# Fitting a nanobody to an acidic site on an HxlR family regulator

A surface rich in carboxylates poses a chemical problem: a binder that covers these groups must replace the water around them with polar partners, while also fitting the nonpolar side chains nearby. The site considered here, on a DNA-binding HxlR family transcriptional regulator from Actinomycetes, presents this mixture. All structures and binding outcomes below come from computation, with no experimental measurement behind them.

Target sequence: MSIAIDVVGGKWKLHLMWVLAEGPQRFGQIRRLLTGVSEKVLAENLRHLEAAGVVHREIYPEIPPRVEYSLTPRGEELSEALSALEAWGDKHRDHVLSCELSTA

Starting nanobody (VHH): QVQLQESGGGLVQPGGSLRLSCAASGFYRGYNVMSWVRQAPGEGREWVSRIGLRFGIIYYADSVKGRFTIARDNVKNTLYLLMDSLKSDDTAVYYCARSRRWRVDSDSAVYWGQGTQVTVSS

The two are predicted to dock like this:
Amino acid sequence: MSIAIDVVGGKWKLHLMWVLAEGPQRFGQIRRLLTGVSEKVLAENLRHLEAAGVVHREIYPEIPPRVEYSLTPRGEELSEALSALEAWGDKHRDHVLSCELSTA
Amino acid sequence: QVQLQESGGGLVQPGGSLRLSCAASGFYRGYNVMSWVRQAPGEGREWVSRIGLRFGIIYYADSVKGRFTIARDNVKNTLYLLMDSLKSDDTAVYYCARSRRWRVDSDSAVYWGQGTQVTVSS
Repeated sequence: MSIAIDVVGGKWKLHLMWVLAEGPQRFGQIRRLLTGVSEKVLAENLRHLEAAGVVHREIYPEIPPRVEYSLTPRGEELSEALSALEAWGDKHRDHVLSCELSTA
Repeated sequence: QVQLQESGGGLVQPGGSLRLSCAASGFYRGYNVMSWVRQAPGEGREWVSRIGLRFGIIYYADSVKGRFTIARDNVKNTLYLLMDSLKSDDTAVYYCARSRRWRVDSDSAVYWGQGTQVTVSS
């Protein structure tokens, strides 16, 4: 558990896993899909996921160069493991969003 | 129970068009990728197109790019493949697939339809 949390912990890494689970994407495309993330934060999170071996960065030698991010096979395994958490969230969304325990 | 039913296949002349449909029912969360996969007689499976249901990210195989269009109607829970400029090489059984992973392969949790025959013949 703690290894998985180290890999995907934080606000943006889970969202990145979900975006890239739908296929390879360029940096700008990812940024458009993840509203509110700065370029610096996005780059840092992608670098962390790349270092963890769950994201692959590919540079195509075009003019200008095309850079794509994708899930590695390890990343696809992690994404599937995370799908159970997503299913739980979807199932209980209305209850969780309507919860008033923290009303102050 | 997840069920996928393809329709819209048939015999068509080269240069013709077809629209394939895949009606999905009984489907639960976590299966966020849909695909069209084709298999010609005596050949392996070829991924024709994929679409992510959360973000709408689309892939086309180079062999069909510019000629085929994948689309989804979320209200009807139906996936379409609009095929234009059909060639004899497009003759195959076309399968609708729904999966947890971007790739549709034997090591993934995948639901398959029964397939619909497309024959392009003069």

Residues are numbered sequentially along each chain, without an antibody numbering scheme. Initially, the binder's CDR1 loop reaches target Asp90, CDR2 lies against target Trp18, Val19, Glu22 and Leu33, and CDR3 meets target Glu76 and Glu80. Each mutant is built from and compared with the reference, the best design so far.

## p.Leu53Phe

Binder Leu53, in CDR2, hydrogen-bonds to target Glu22 through its backbone. With phenylalanine in its place, the calculation shows no real preference, and the starting design remains the reference.

The bond persists, and binder Trp102 adds contact with target Pro24. A main-chain interaction probably depends little on which side chain is attached.

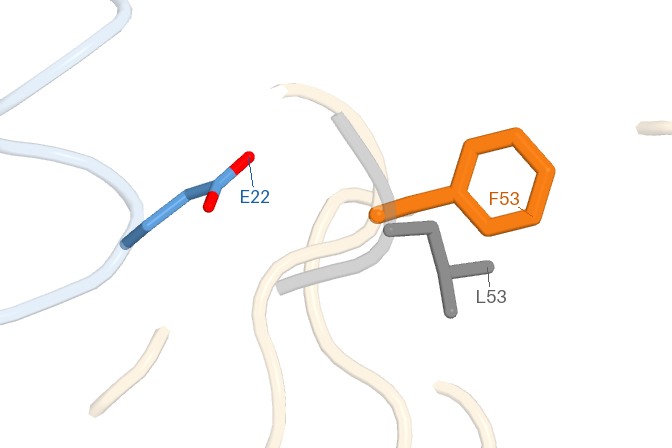
The p.Leu53Phe change beside target Glu22, with the old side chain gray, the new one orange and the target blue. Each close-up shows one of several predicted models, with close polar atoms joined by dashes; the description keeps to bonds found in a majority of the models.

## p.Gly52Ala and p.Phe55Tyr

Two CDR2 residues grow slightly. Gly52 only grazes target Glu22, whereas Phe55 rests against target Trp18, Val19, Glu22 and Leu33 and bonds to Glu22 through its backbone. The pair is disfavored by the calculation.

The mutant cannot be placed reliably, so its contacts are unknown. Either the added methyl or the added hydroxyl might crowd the interface.

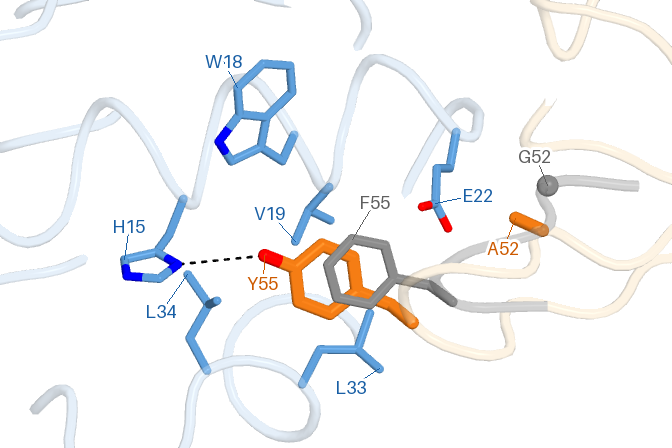
The p.Phe55Tyr and p.Gly52Ala changes with target His15, Trp18, Val19, Glu22, Leu33 and Leu34.

## p.Arg29Ser, p.Ile57Thr and p.Ala109Ser

Three binder positions receive hydroxyl groups. Arg29 in CDR1 forms a salt bridge with target Asp90, Ile57 in CDR2 touches target Glu22, Gln25 and Leu33, and Ala109 in CDR3 has no lasting contact. The calculation rates this mutant about level with the reference, which stays.

Ser29 hydrogen-bonds to target Asp90, while Thr57 touches target Gly23 and bonds to Gln25. Binder Arg54 also gains a salt bridge to target Glu22. New polar contacts may roughly repay what is lost.

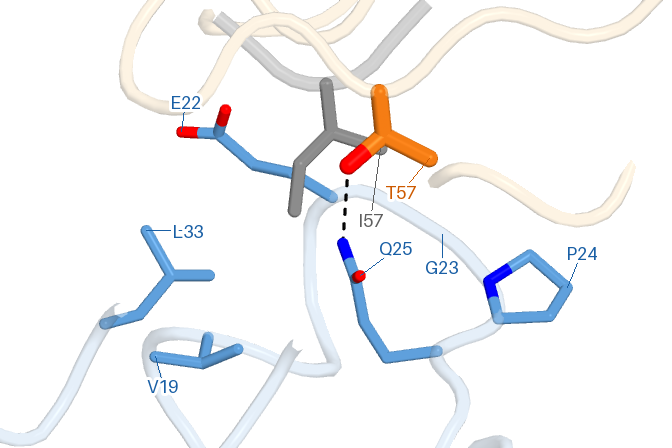
The p.Ile57Thr change among target Glu22, Gly23, Gln25 and Leu33.

## p.Arg29Phe and p.Phe55His

Phenylalanine replaces the binder arginine paired with target Asp90, and histidine replaces the binder ring lying on target Trp18, Val19 and Leu33. The calculation disfavors the combination.

No dependable arrangement emerges. Losing a salt bridge and bringing a more polar ring to a nonpolar patch are both plausible costs.

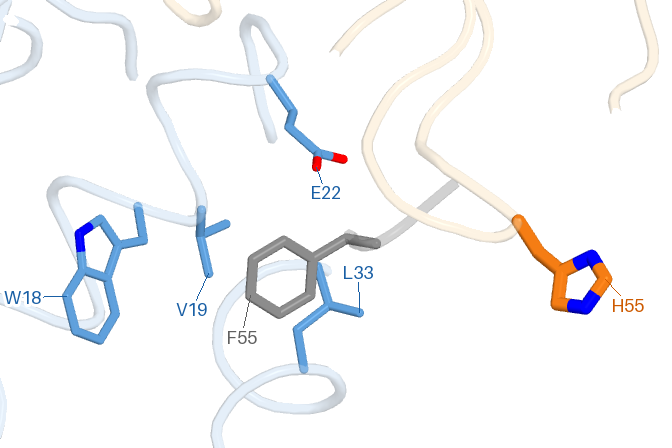
The p.Phe55His change, overlaid on the reference pose, with target Trp18, Val19, Glu22 and Leu33.

## p.Arg29Phe and p.Asn32Tyr

Aromatic rings enter CDR1 at Arg29, the partner of target Asp90, and at Asn32, which brushes target Glu22 and Glu86. This mutant is disfavored.

Its binding geometry is uncertain, but two bulky, uncharged rings may be a poor match for the neighboring carboxylates.

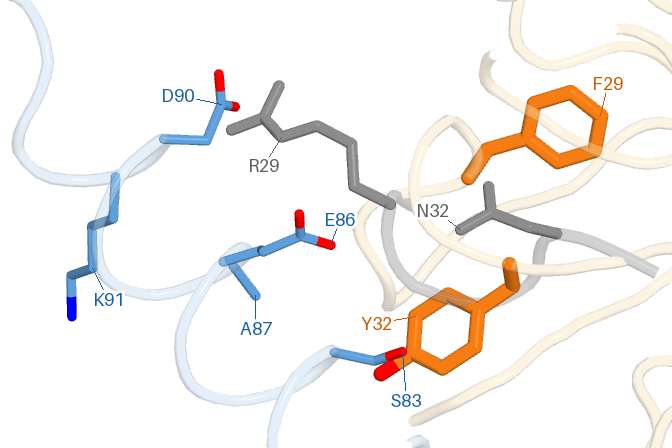
The p.Arg29Phe and p.Asn32Tyr changes near target Ser83, Glu86, Ala87, Asp90 and Lys91.

## p.Gly52Lys

Binder Gly52, in marginal contact with target Glu22, becomes a positively charged lysine. The change is disfavored by the calculation.

The model offers no trustworthy placement. Since the mutant containing alanine here also falls behind, this position may lack room for a side chain or need glycine's backbone freedom, whatever the charge nearby.

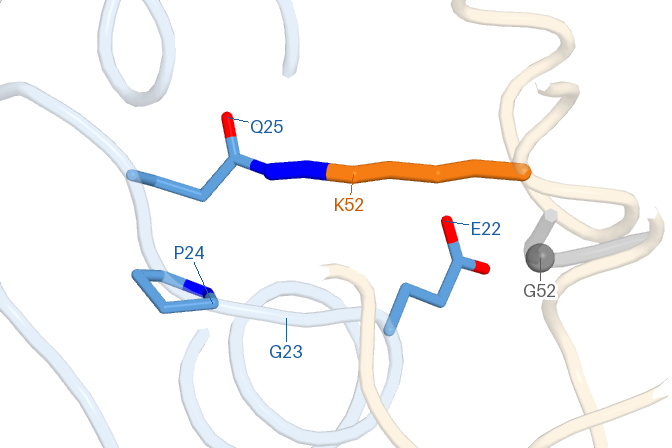
The p.Gly52Lys change beside target Glu22, Gly23, Pro24 and Gln25.

## p.Ile57Asn and p.Arg100Leu

Binder Ile57, against target Glu22, Gln25 and Leu33, turns polar, while CDR3 Arg100, against target Glu80, turns nonpolar. The calculation favors this mutant, and both changes enter the reference.

Asn57 hydrogen-bonds to the backbone of target Glu22 and Pro24, and Leu100 keeps the contact with target Glu80. Target Glu22 also gains contact with binder Asn32 and a salt bridge with binder Arg54. An amide may suit the target loop's exposed backbone, and Arg100 has no salt bridge to lose, but the two contributions cannot be separated.

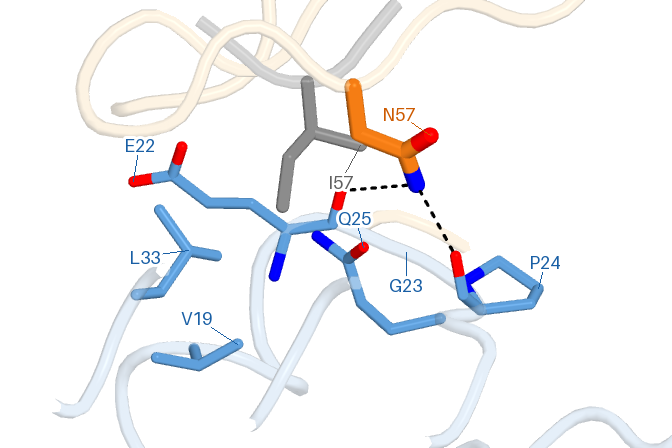
The p.Ile57Asn change with target Glu22, Pro24, Gln25 and Leu33.

## p.Asn57Met and p.Arg103Pro

Methionine replaces binder Asn57, which bonds to the target loop backbone, and proline replaces CDR3 Arg103, which pairs with target Glu76. Together they are strongly disfavored.

The complex is too uncertain to inspect. Neither new side chain can reproduce the old polar interactions, and proline may also distort CDR3.

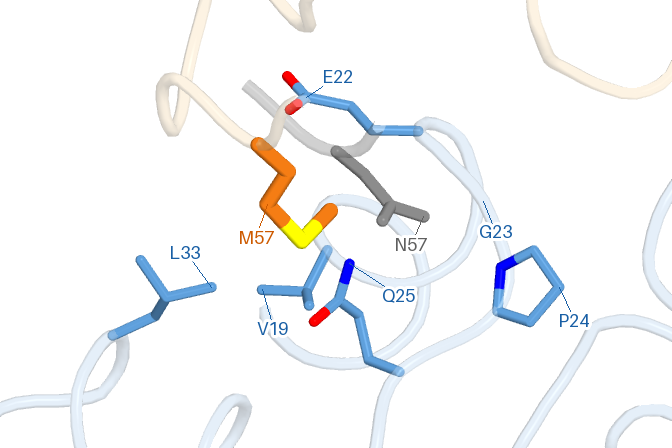
The p.Asn57Met change near target Glu22, Gly23, Pro24 and Gln25.

## p.Arg29Met and p.Val33Leu

Both changes fall in CDR1. Binder Arg29 now touches target Ala87 as well as pairing with Asp90, and binder Val33 skims target Ala21. The calculation disfavors the mutant.

New contacts cannot be assigned with confidence. Methionine keeps much of arginine's length without its charge, which could matter, as could the extra bulk of leucine.

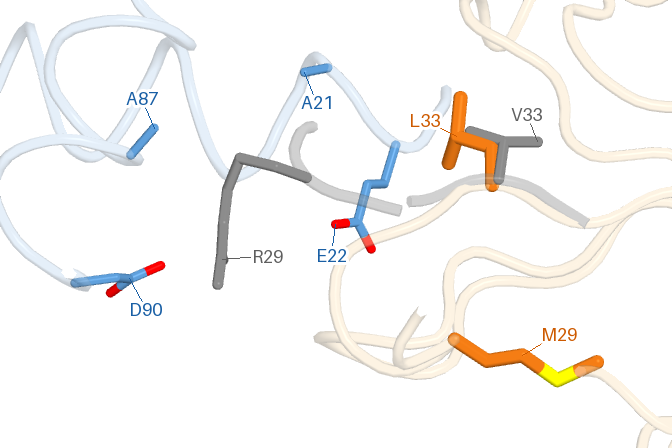
The p.Arg29Met and p.Val33Leu changes, overlaid on the reference pose, with target Ala21, Glu22, Ala87 and Asp90.

## p.Phe55Asn

A small amide replaces binder Phe55, whose ring covers target Trp18, Val19, Glu22 and Leu33. This single change is disfavored.

Although the mutant's position is unresolved, the cost belongs to this one substitution. Asparagine is probably too small and polar to cover the largely hydrophobic patch.

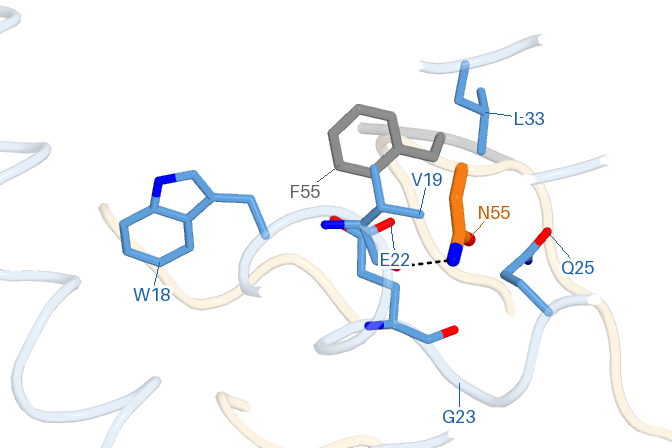
The p.Phe55Asn change facing target Trp18, Val19, Glu22 and Leu33.

## p.Asn57Thr, p.Arg101Asn and p.Trp102Tyr

These changes span two loops. In CDR2, Asn57 bonds to the backbone of target Glu22 and Pro24. In CDR3, Arg101 forms salt bridges with target Glu76 and Glu80, and Trp102 lies along target Glu22, Gly23 and Pro24. The mutant is strongly favored by the calculation and becomes the reference, carrying all three changes alongside Leu100.

The binder shifts on the target. Thr57 hydrogen-bonds to target Glu22, while Asn101 touches target Ala21 and bonds to the backbone of Glu76. Tyr102 settles among target Ala21, Glu22, Gly23, Leu71 and Glu76, with a hydrogen bond to Glu76 and a backbone-to-backbone bond with Ala21.

Farther away, binder Tyr28 gains contact with target Ala87, Asp90 and Lys91, while some earlier contacts go, including the backbone bond from binder Leu53. Smaller CDR3 side chains may allow a closer fit that outweighs the lost salt bridges, though no single change can be credited.

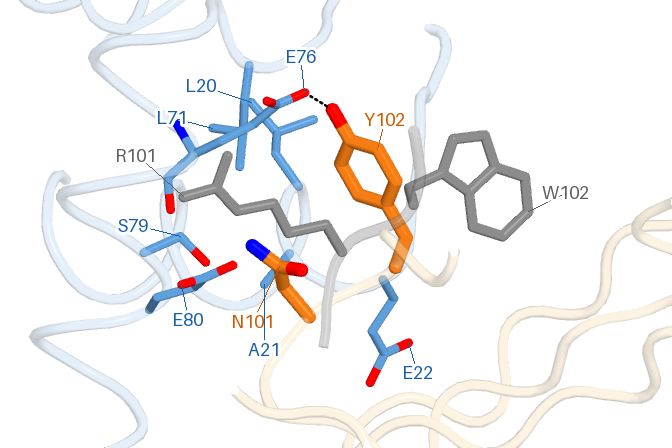
The p.Trp102Tyr and p.Arg101Asn changes with target Ala21, Glu22, Leu71, Glu76 and Glu80.

## p.Gly30Leu, p.Phe55Ser and p.Leu100His

Each CDR receives one change. Binder Gly30 lightly contacts target Ser83, Glu86 and Ala87, and Phe55 covers its patch, now including target Leu34. Binder Leu100 rests on target Ser83 and Ala84, with its backbone bonded to Ser83. The calculation strongly disfavors this set.

No reliable complex is predicted. Crowding at binder position 30 and loss of nonpolar contact at the other two could each contribute.

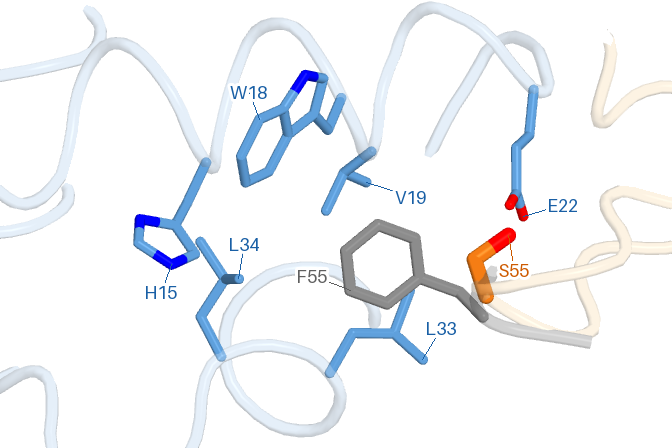
The p.Phe55Ser change, overlaid on the reference pose, with target Trp18, Val19, Leu33 and Leu34.

## p.Ala109Gly

Binder Ala109, which scarcely reaches target Glu80, loses its methyl group. The change is favored, and Gly109 joins the reference.

Glycine is just as peripheral, but binder Leu100 gains contact with target Glu80. The benefit is probably indirect, with a smaller, more flexible residue letting CDR3 settle against the helix.

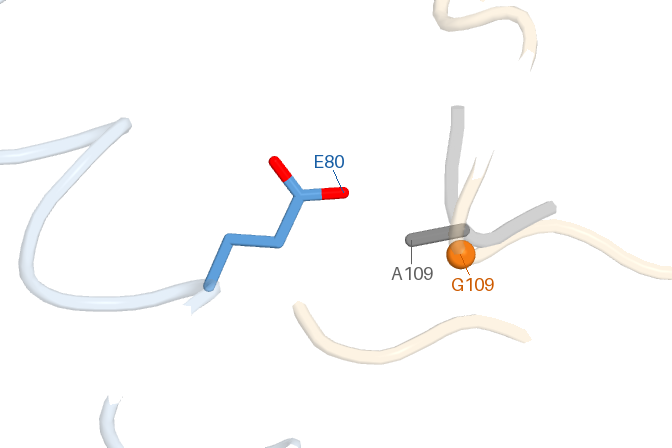
The p.Ala109Gly change near target Glu80.

## p.Arg29Tyr, p.Asn32Tyr and p.Tyr59Asn

Three hydrogen-bonding binder residues are replaced. Arg29 pairs with target Asp90 and bonds backbone to backbone with Ala87, though it lies near the like charge of target Arg93. Asn32 bonds to target Glu86. Tyr59, in CDR2, covers target Glu22 through Pro24 and bonds to Gly23, Pro24 and Gln25. This mutant is strongly disfavored by the calculation.

None of the new residues holds a lasting contact, and binder Tyr28 loses target Ala87 and Lys91. New contacts from binder Tyr31 and Asn101 apparently cannot offset losses in two loops.

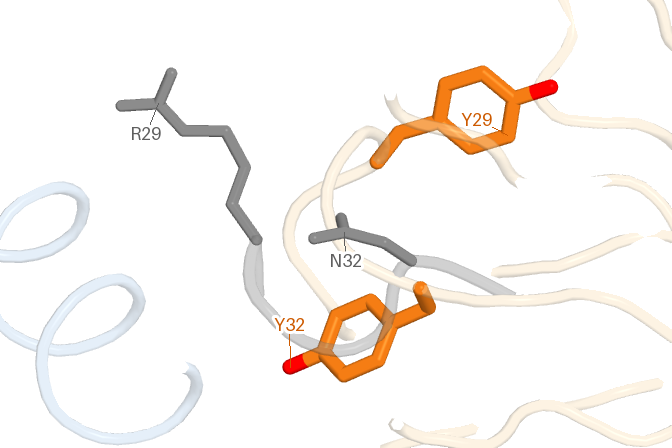
The p.Arg29Tyr and p.Asn32Tyr changes, with the reference binder overlaid on the mutant pose and no target residue within drawing range.

## p.Tyr31Phe and p.Phe55Tyr

Binder Tyr31, in CDR1 against target Ala87, loses a hydroxyl, and binder Phe55, on the hydrophobic patch, gains one. The calculation disfavors the exchange.

Tyr55 keeps the contacts of phenylalanine, but Phe31 has no stable partner. Hydrogen bonds from binder Arg29 to target Ala87 and from binder Ser108 to target Glu80 also disappear. The cost could lie in a loosened CDR1 or in burying the new hydroxyl.

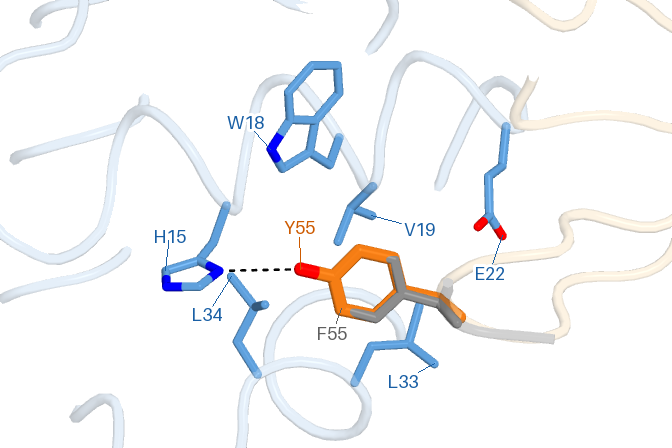
The p.Phe55Tyr change among target Trp18, Val19, Glu22, Leu33 and Leu34.

## p.Leu53Tyr, p.Tyr59Ala and p.Asn101Tyr

Tyrosine replaces binder Leu53, now only grazing target Glu22, and binder Asn101, which touches target Ala21 and bonds to the Glu76 backbone. Alanine replaces binder Tyr59 on the target loop. The result is strongly disfavored.

Tyr53 stays marginal, Ala59 loses the loop, and Tyr101 touches target Ala21, Glu76 and Glu80 without the hydrogen bond. CDR1 loses some helix contacts too. Gains elsewhere seem insufficient to replace these interactions.

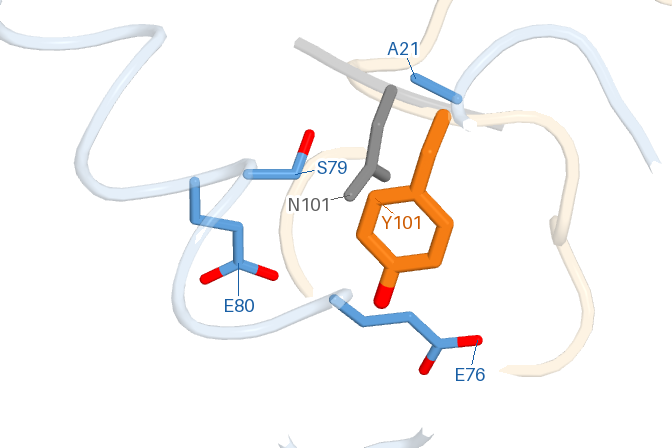
The p.Asn101Tyr change with target Ala21, Glu76, Ser79 and Glu80.

## p.Arg29Ser and p.Phe55Leu

Smaller residues replace binder Arg29, paired with target Asp90, and binder Phe55, spanning the hydrophobic patch. The calculation strongly disfavors the pair.

Ser29 touches and hydrogen-bonds to target Asp90 but cannot form a salt bridge. Leu55 retains target Val19, Glu22 and Leu33 while losing Trp18 and Leu34, suggesting that reach matters as well as hydrophobicity. Either change could dominate.

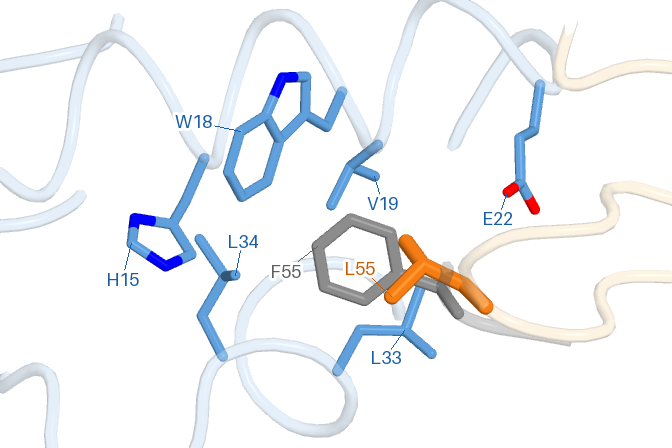
The p.Phe55Leu change with target Trp18, Val19, Glu22, Leu33 and Leu34.

## p.Leu53Ala, p.Arg54His and p.Phe55Ile

Three consecutive CDR2 residues change. Leu53 is peripheral, Arg54 leans on target Trp18 and forms a salt bridge with Glu86, and Phe55 covers the adjoining patch. This combination is strongly disfavored.

The prediction does not settle on a geometry. Histidine is shorter than arginine and mostly neutral, and isoleucine lacks a broad ring, so both charge pairing and packing may suffer.

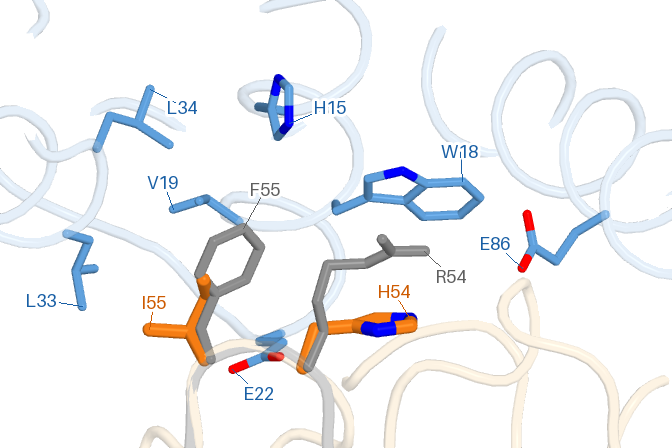
The p.Phe55Ile and p.Arg54His changes near target Trp18, Val19, Glu22, Leu33 and Glu86.

## p.Asn101Ser

Serine replaces binder Asn101, which touches target Ala21 and hydrogen-bonds to the backbone of target Glu76. The change is strongly disfavored by the calculation.

Ser101 keeps the Ala21 contact but loses the bond. Across the interface, binder Tyr28 loses target Asp90 and Lys91, and binder Arg29 loses its backbone bond with target Ala87. Asparagine's reach and hydrogen bonding probably help orient the whole binder, a role that neither serine nor tyrosine appears to fill.

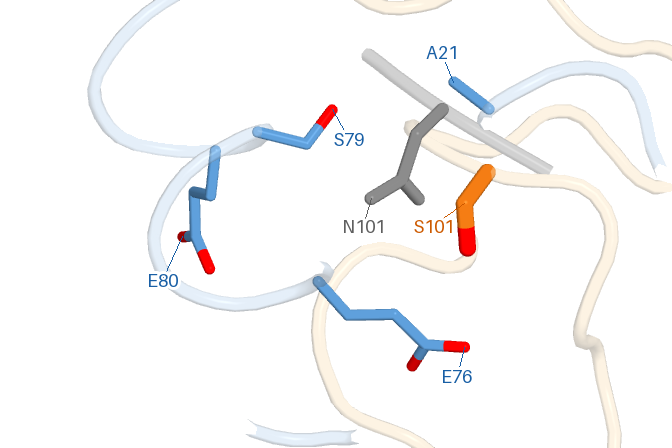
The p.Asn101Ser change beside target Ala21, Glu76, Ser79 and Glu80.

## The resulting design and the target's preferences

The best design overall carries p.Ile57Thr, p.Arg100Leu, p.Arg101Asn, p.Trp102Tyr and p.Ala109Gly. The calculation strongly favors it over the start and predicts its interface with confidence.

Final sequence: QVQLQESGGGLVQPGGSLRLSCAASGFYRGYNVMSWVRQAPGEGREWVSRIGLRFGTIYYADSVKGRFTIARDNVKNTLYLLMDSLKSDDTAVYYCARSLNYRVDSDSGVYWGQGTQVTVSS

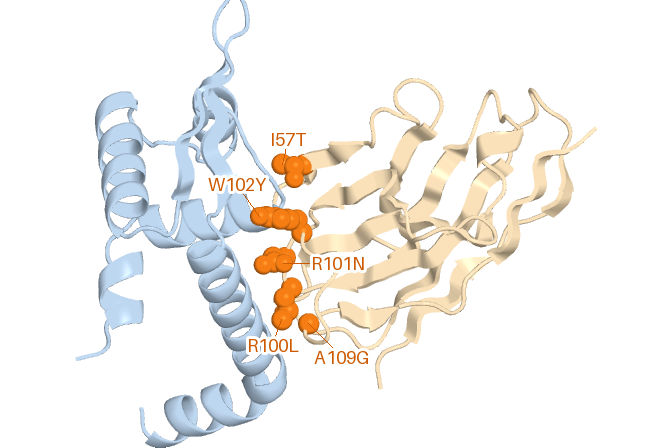
The whole final complex, with the target pale blue, the binder pale orange and side chains that differ from the start as orange spheres.

In CDR2, the predictions favor phenylalanine at binder position 55 to cover target Trp18, Val19, Leu33 and Leu34, beside an Arg54 that reaches target Glu86. The target loop region from Glu22 to Gln25 is met by hydrogen-bonding side chains, here binder Thr57 and Tyr59. In CDR1, the favored design keeps Tyr28 and Tyr31 against the helix, Arg29 paired with target Asp90, and Asn32 bonded to target Glu86.

In CDR3, the predictions favor Leu100 against the target helix, Asn101 bonded to the backbone of target Glu76, Tyr102 and Arg103 engaging that same glutamate, and glycine at position 109. Single changes support binder Gly52, Phe55, Asn101 and Gly109 most directly, while the other preferences rest on combined changes and modelled contacts.

The predictions argue against enlarging binder Gly52, making position 55 small or polar, shortening Asn101, or stripping polar contacts from CDR1 and Tyr59. Although the site is acidic, the favored design has two fewer arginines than the start, so predicted binding appears to depend more on well-placed charges, close fit and backbone hydrogen bonds than on total positive charge.